# Fitting a helical minibinder to the ferredoxin subunit of biphenyl dioxygenase

A surface built largely from loops poses a mixed chemical problem: a binder has to cover nonpolar side chains while accommodating the polar backbone between them. This site, on the ferredoxin subunit of a bacterial biphenyl dioxygenase, placed prolines, valines and a methionine beside histidines and an arginine. None of the binders was made or assayed, so all structures and binding effects are predictions.

Target sequence: MALLTVAHVSELSPGEARAVEVGGRAIALFRREEGWYAIDNTCPHRGCPLAEGEVEKFLVTCPCHGSQFDIRTGAVVMPPALAPVRPYRVVVQGEDVQIEVP

Starting minibinder, 94 residues: PFEALEILDQGTDTAEGRTLQRVMLAFAAAVREGRIEGNRALGEEAVRELSAVGIDVAALVRELREDSEITRARPFLSRLFRLSADLLDSVLAQ

A model of the two together, with the target as the first chain:
Amino acid sequence: MALLTVAHVSELSPGEARAVEVGGRAIALFRREEGWYAIDNTCPHRGCPLAEGEVEKFLVTCPCHGSQFDIRTGAVVMPPALAPVRPYRVVVQGEDVQIEVP
Amino acid sequence: PFEALEILDQGTDTAEGRTLQRVMLAFAAAVREGRIEGNRALGEEAVRELSAVGIDVAALVRELREDSEITRARPFLSRLFRLSADLLDSVLAQ
């Protein structure tokens, strides 16, 4: 496991999300009022980018077909996706936003 | 096969896809909030909307029950499918 810097804290405001590439992985990074969350960016249904989805509380809605995932755990809670996405630990060190990848 | 999932796969390009997505999103929210069981108003609105776009709601109930069984390894999805089917079925039985 390695912590890799993917953003500066000033680059996202609460409520914003961004697709980042880290360790060969496409990851959706979400900033919320209470902290940061990261899950795979690729919706397991047809590969649509989850960072472009609308977030309500902790649920992101995939922009293509409406699958929903909990951004804290990666759990799938609304079809047509039938599989979870991988969650990643986010660490803020100073002003660096870091994601832990295998 | 999952015909309901095939309708959802149409996305918002078809009336059937848009309507089923809206209904299932509302049901998912109701399940998470603990307000789906016995929610006649939600079920009646769903049956009305689905019927208006030509979706056979009785067939959908059967498919959702099959979907619930097939997805038993995903408890949130399985519960969503089962409770959605129960709600729609309860409205059809009236």
């Amino acid at each position: 496991m390695a912590l890799l810097t993917v953003a500066h804290v000033s680059e996202l405001s609460p409520g914003e999300a961004r697709a980042v590439e880290v360790g060969g992985r496409a990851i959706a990074l979400f900033r919320r009022e209470e902290g940061w969350y990261a899950i795979d960016n690729t919706c397991p249904h047809r590969g649509c980018p989850l960072a472009e989805g609308e977030v309500e509380k902790f649920l992101v809605t995939c922009p293509c077909h409406g699958s929903q995932f909990d951004i804290r755990t990666g759990a799938v809670v609304m079809p047509p996706a039938l599989a979870p996405v991988r969650p990643y630990r986010v660490v803020v060190q100073g002003e660096d936003v870091q994601i832990e990848v295998p | 096969p999952f015909e309901a999932l095939e309708i959802l796969d149409q996305g918002t390009d078809t009336a059937e896809g848009r309507t089923l997505q809206r209904v299932m999103l509302a049901f998912a929210a109701a399940v998470r909030e603990g307000r789906i069981e016995g929610n006649r108003a939600l079920g009646e609105e769903a049956v009305r909307e689905l019927s208006a776009v030509g979706i056979d709601v009785a067939a959908l109930v059967r498919e959702l029950r099959e979907d619930s069984e097939i997805t038993r390894a995903r408890p949130f999805l399985s519960r969503l499918f089962r409770l959605s089917a129960d709600l729609l079925d309860s409205v059809l039985a009236q």

The binder met the target through helices 1, 2 and 5 and a loop. Each variant was compared with the parent sequence, meaning the best design up to that point. All mutations were in the binder.

## Leu25Arg

Leu25, on helix 2, lay against the target's Gln68 and Met78. With arginine there, computed binding went up sharply, and the mutation was kept. Arg25 retained only Met78, and binder Leu77 lost target Pro79, so the contacts did not explain the gain.

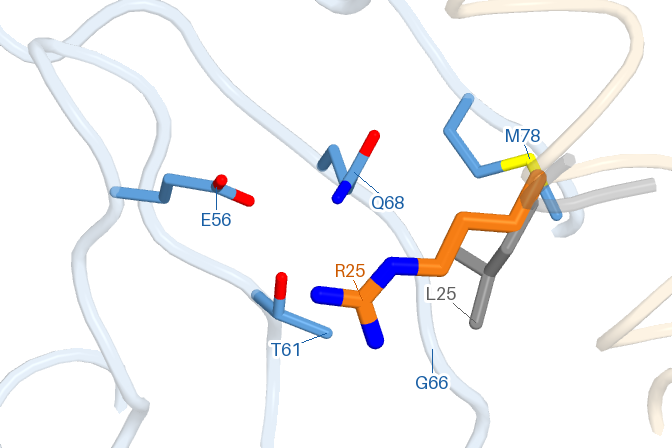
Leu25Arg near target Glu56, Gln68 and Met78, with the old side chain gray, the new one orange and target residues blue. Only one of the repeated predictions is pictured each time, with dashes for its possible hydrogen bonds; some don't hold up in repeat predictions, and the text doesn't count them.

## Ala28Ser

Ala28, also on helix 2, only grazed target Val77 and Met78. The serine variant ranked far worse and was dropped. It gave no reliable model of the complex, leaving the cost of one added hydroxyl unexplained.

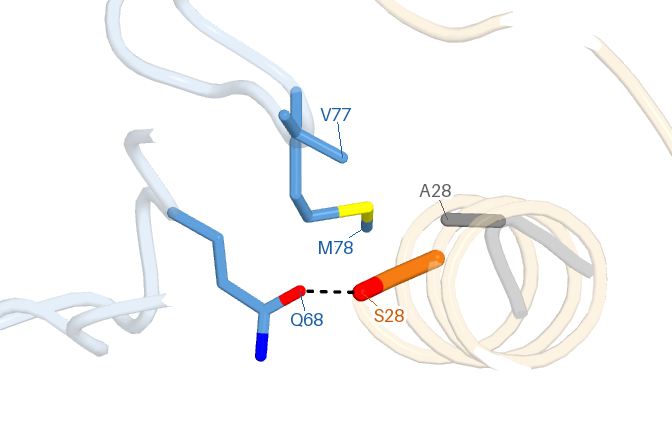
Ala28Ser beside target Gln68, Val77 and Met78.

## Gln21Thr

From helix 2, Gln21 hydrogen-bonded to the backbone of target His65. Predicted affinity was much lower with threonine, so glutamine stayed. The binder could not be placed with confidence; threonine may have been too short to reach that backbone.

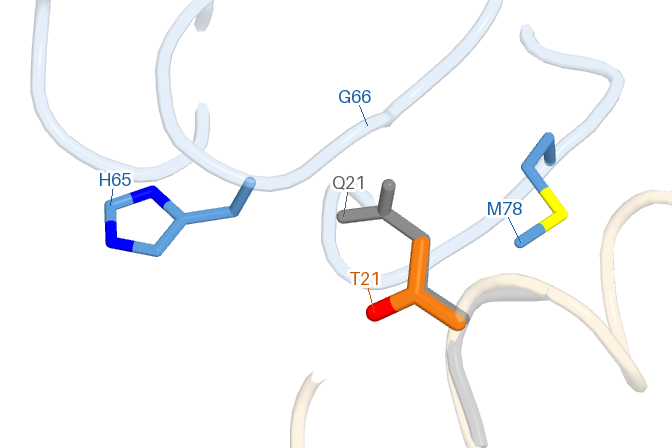
Gln21Thr laid onto the parent's pose, with target His65, Gly66 and Met78.

## Asp9Ser

Asp9, on helix 1, touched and hydrogen-bonded to target His45, formed a salt bridge with Arg46 and made a backbone hydrogen bond to His65. Serine was expected to reduce affinity greatly and was rejected. No dependable binding mode emerged. Perhaps serine was too small to engage His45.

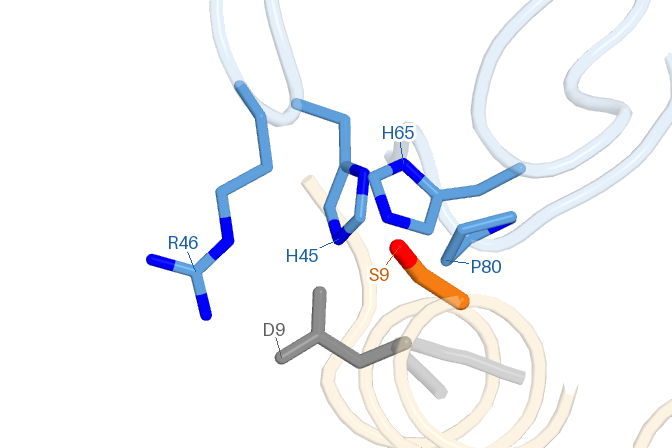
Asp9Ser superimposed on the parent's pose, with target His45, Arg46 and His65.

## Arg74Gln

The binder's loop residue Arg74 hydrogen-bonded to the backbone of target Leu82 and rested on Pro84. The glutamine variant was predicted to bind better and became the parent sequence. Gln74 lacked that hydrogen bond but touched target Val76 and Pro84, while binder Leu77 regained target Pro79. A shorter, neutral side chain may have suited this nonpolar patch.

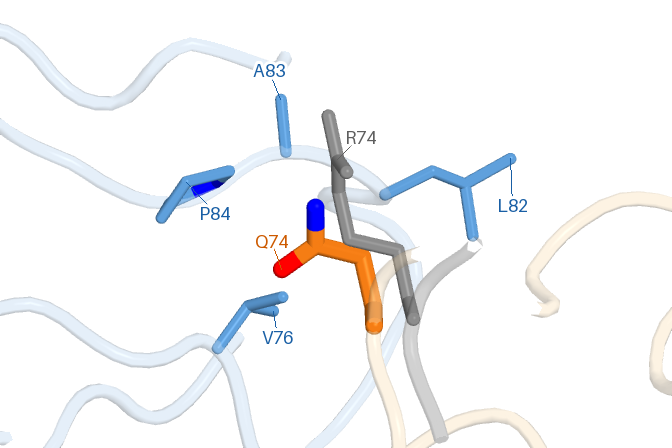
Arg74Gln among target Val76, Leu82, Ala83 and Pro84.

## Asp9Thr/Ala28Ser

Asp9 still engaged target His45, Arg46 and His65, and Ala28 still skimmed Val77 and Met78. With both mutated, predicted affinity was higher, and the pair was carried forward. Thr9 kept the His45 and His65 interactions without the salt bridge, and Ser28 hydrogen-bonded to the Val77 backbone, although binder Gln74 and Leu77 lost some packing.

Ala28Ser alone had ranked far worse in an earlier parent sequence, so its effect probably depended on the rest of the binder. Neither mutation could be credited separately.

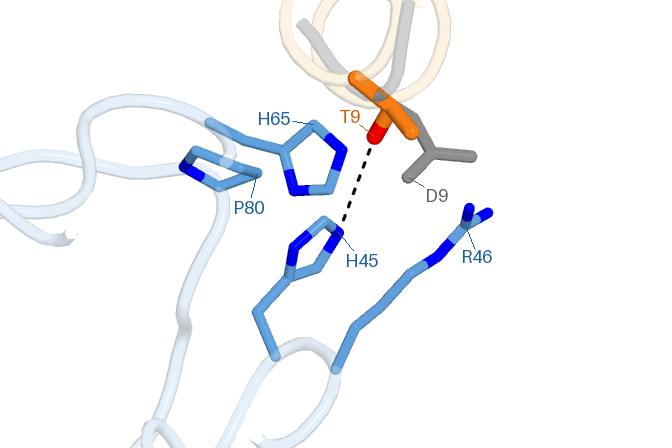
Asp9Thr with target His45, Arg46, His65 and Pro80.

## Gln21Phe

This mutation put a ring in place of the amide that bonded to the backbone of target His65. Computed binding went down steeply, and Gln21 was retained. Phe21 lay against target Gly66, Met78 and Pro80. On binder helix 1, Leu5 and Leu8 lost Pro80, while Thr9 picked up Pro80 and Leu82 and traded its His45 hydrogen bond for a backbone one. The ring seemed to remove a polar link and displace neighboring contacts.

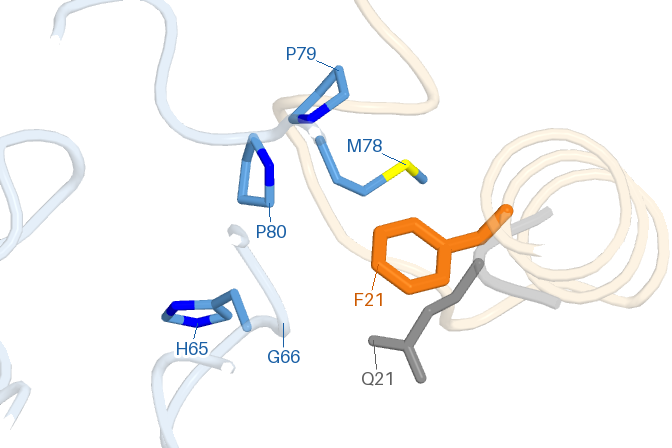
Gln21Phe near target His65, Gly66, Met78 and Pro80.

## Leu5Arg/Phe76Asn

Leu5, on helix 1, covered target Pro80 and Leu82, and Phe76, on helix 5, covered Val77. The variant ranked worse and was set aside. Arg5 touched Leu82 and hydrogen-bonded to the Pro80 backbone, but Asn76 found no lasting partner. Lost nonpolar coverage at either position may have outweighed the packing regained by binder Gln74 and Leu77.

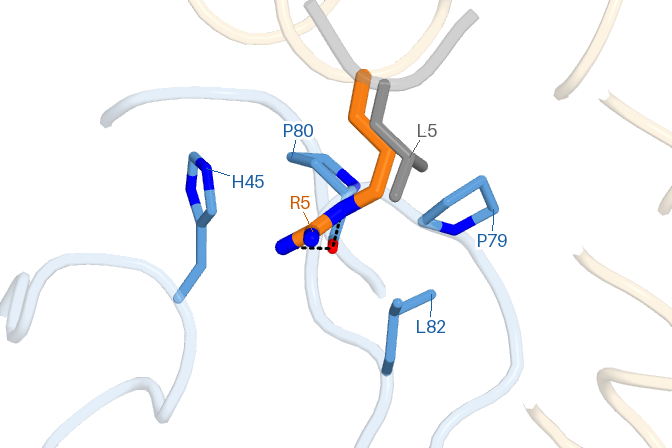
Leu5Arg with target His45, Pro79, Pro80 and Leu82.

## Leu77Tyr

Leu77, on helix 5, sat against target Val76 and Leu82. The tyrosine variant was predicted to bind much worse and was discarded. Its position on the target was uncertain, but a rigid phenol plausibly needed more room than leucine had.

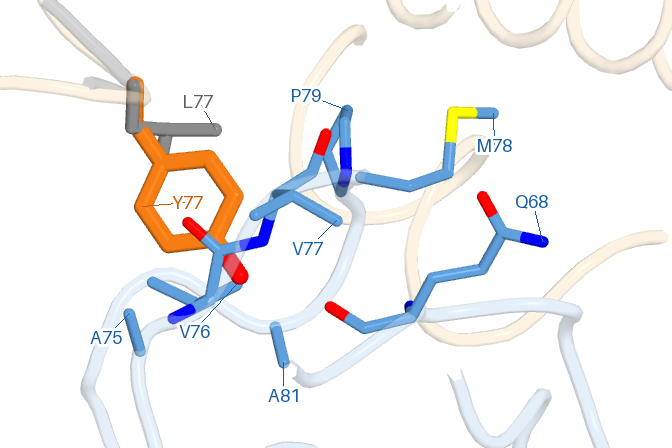
Leu77Tyr laid onto the parent's pose, with target Val76, Val77, Met78 and Pro79.

## Phe81Tyr

Further along helix 5, Phe81 contacted target Pro79 and Leu82. Adding a hydroxyl was expected to reduce affinity, so phenylalanine remained. Tyr81 held Pro79 but lost Leu82, suggesting that its polar tip fitted poorly between nonpolar partners.

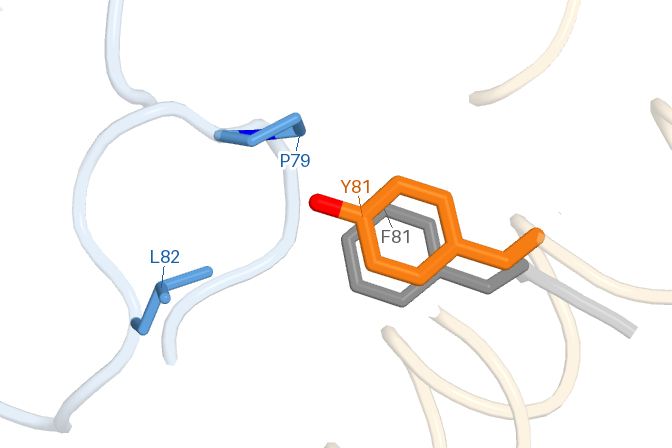
Phe81Tyr beside target Pro79 and Leu82.

## Leu8Ser/Thr9Glu

On helix 1, Leu8 lay across target Pro79 and Pro80, while Thr9 bonded to His45 and His65. Predicted affinity was far lower for the double mutation, which was not kept. The complex could not be modelled reliably. Uncovering the prolines, crowding His45 with a longer side chain, or both could have been responsible.

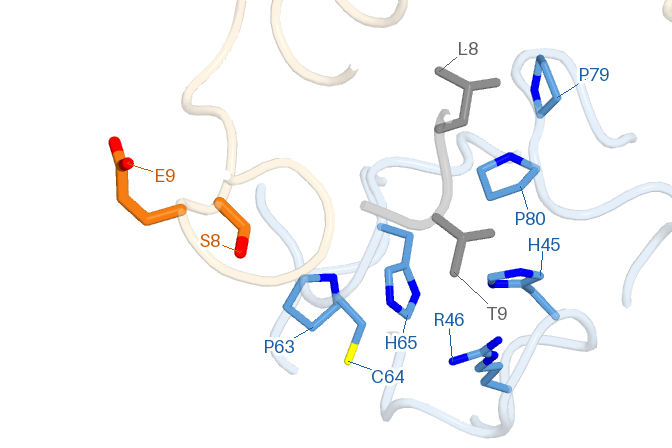
Leu8Ser/Thr9Glu superimposed on the parent's pose, with target His45, Arg46, His65, Pro79 and Pro80.

## Phe76His/Leu80His

On helix 5, Phe76 rested on target Val77, and Leu80 brushed Val77 and Pro79. Computed binding went down, leaving the parent sequence in place. His76 still met Val77, His80 made only glancing contacts, and other binder residues gained packing. The contacts therefore offered no clear explanation, though partly burying polar rings may have been costly.

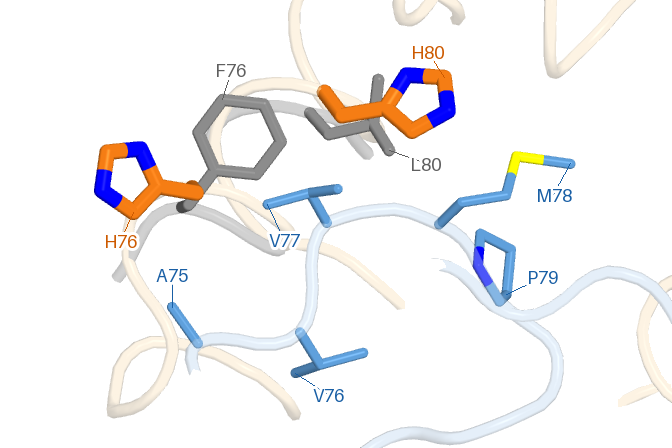
Phe76His/Leu80His near target Val76, Val77, Met78 and Pro79.

## Thr9Asn

Thr9 leaned on target His45 and hydrogen-bonded to both His45 and His65. The asparagine variant ranked about the same, and threonine stayed. Asn9 preserved both hydrogen bonds without the packing, suggesting that either neutral polar residue could serve here.

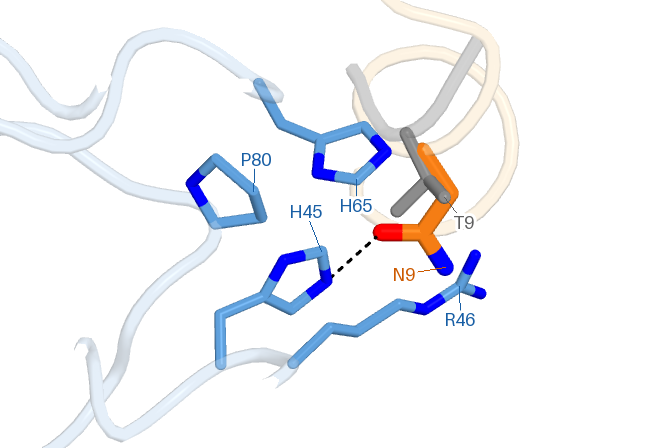
Thr9Asn among target His45, Arg46, His65 and Pro80.

## Leu8Lys/Arg25Lys

Leu8 covered target Pro79 and Pro80, and Arg25 touched Met78. With lysine at both positions, the binder was predicted to bind far worse, and neither mutation was kept. Lys25 still reached Met78, but Lys8 had no stable contact. Binder Leu5 also lost target Leu82, and Thr9 lost His45. This pointed to a loosening of helix 1 around position 8, although the mutations were not separated.

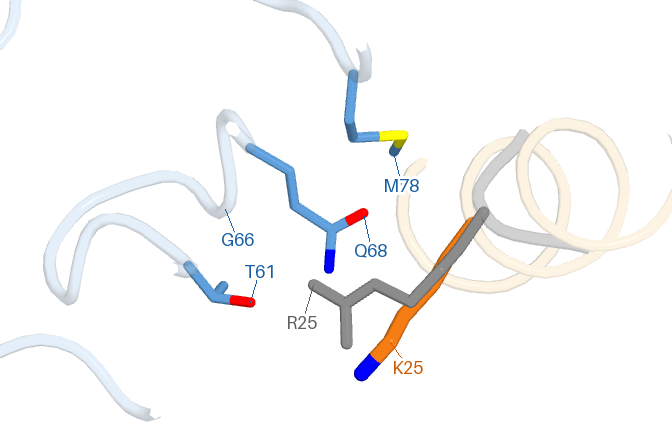
Arg25Lys with target Thr61, Gly66, Gln68 and Met78.

## Asp67Leu

Asp67, on helix 4, had no persistent contact with the target. Leucine was expected to enhance affinity and entered the parent sequence. Leu67 only grazed target Leu82. Binder Gln74 gained a hydrogen bond to that residue's backbone, while Gln21 lost its bond to target His65. Removing a charge near a nonpolar patch may have helped, but the contacts did not settle the cause.

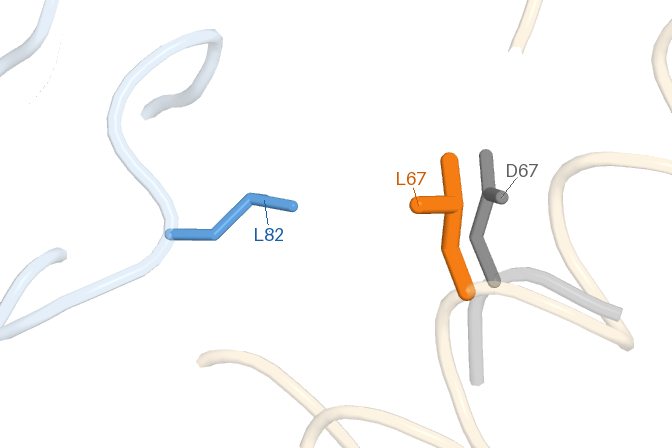
Asp67Leu beside target Leu82.

## Leu8Ile

Leu8 still spanned target Pro79 and Pro80. Predicted affinity was essentially unchanged with isoleucine, so leucine was retained. Ile8 covered both prolines, and binder Gln21 recovered its bond to the backbone of target His65. Nonpolar bulk appeared to matter more than branching.

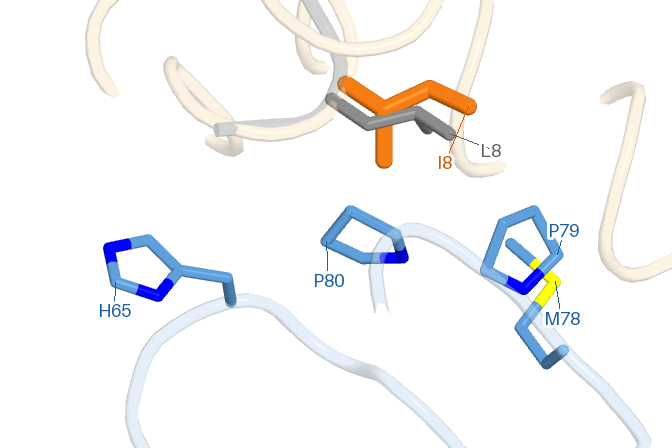
Leu8Ile near target His65, Met78, Pro79 and Pro80.

## Asp9Thr/Leu25Arg/Ala28Ser/Asp67Leu/Arg74Gln

The best design carried these five mutations. It ranked far better than the starting binder, and its interface was modelled with confidence.

Final sequence: PFEALEILTQGTDTAEGRTLQRVMRAFSAAVREGRIEGNRALGEEAVRELSAVGIDVAALVRELRELSEITRAQPFLSRLFRLSADLLDSVLAQ

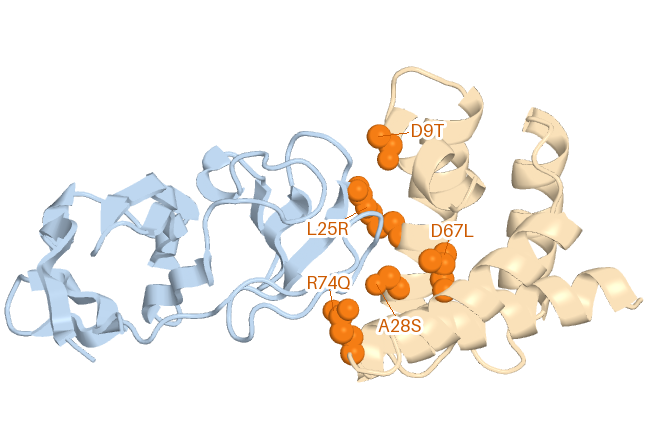
The final complex, with the target pale blue, the binder pale orange and side chains that differ from the start as orange spheres.

## What the target wanted from a binder

The predictions favored nonpolar coverage of the target loop from Val76 to Pro84. On binder helix 1, that meant leucine at position 5 and leucine or isoleucine at 8, over the paired prolines. On helix 5, it meant Phe76, Leu77 and Phe81. Nearby, leucine was preferred to aspartate at 67, and glutamine to arginine at 74.

Around that patch, the predictions favored well-placed polar groups. Binder position 9 took threonine or asparagine to bond with target His45, without needing a salt bridge to Arg46. Glutamine was preferred at 21, although its hydrogen bond came and went, and arginine was strongly preferred to leucine at 25, beside target Met78. Binder Ser28 reached the backbone of target Val77, but was favored only when introduced with Thr9 in a binder already carrying Gln74.

The predictions argued against tyrosine at binder positions 77 and 81, threonine or phenylalanine at 21, and serine at 9. Polar or charged replacements at 5, 8, 76 and 80, and glutamate at 9, also appeared only in variants that ranked worse, though each came with a second mutation and its own cost remained uncertain.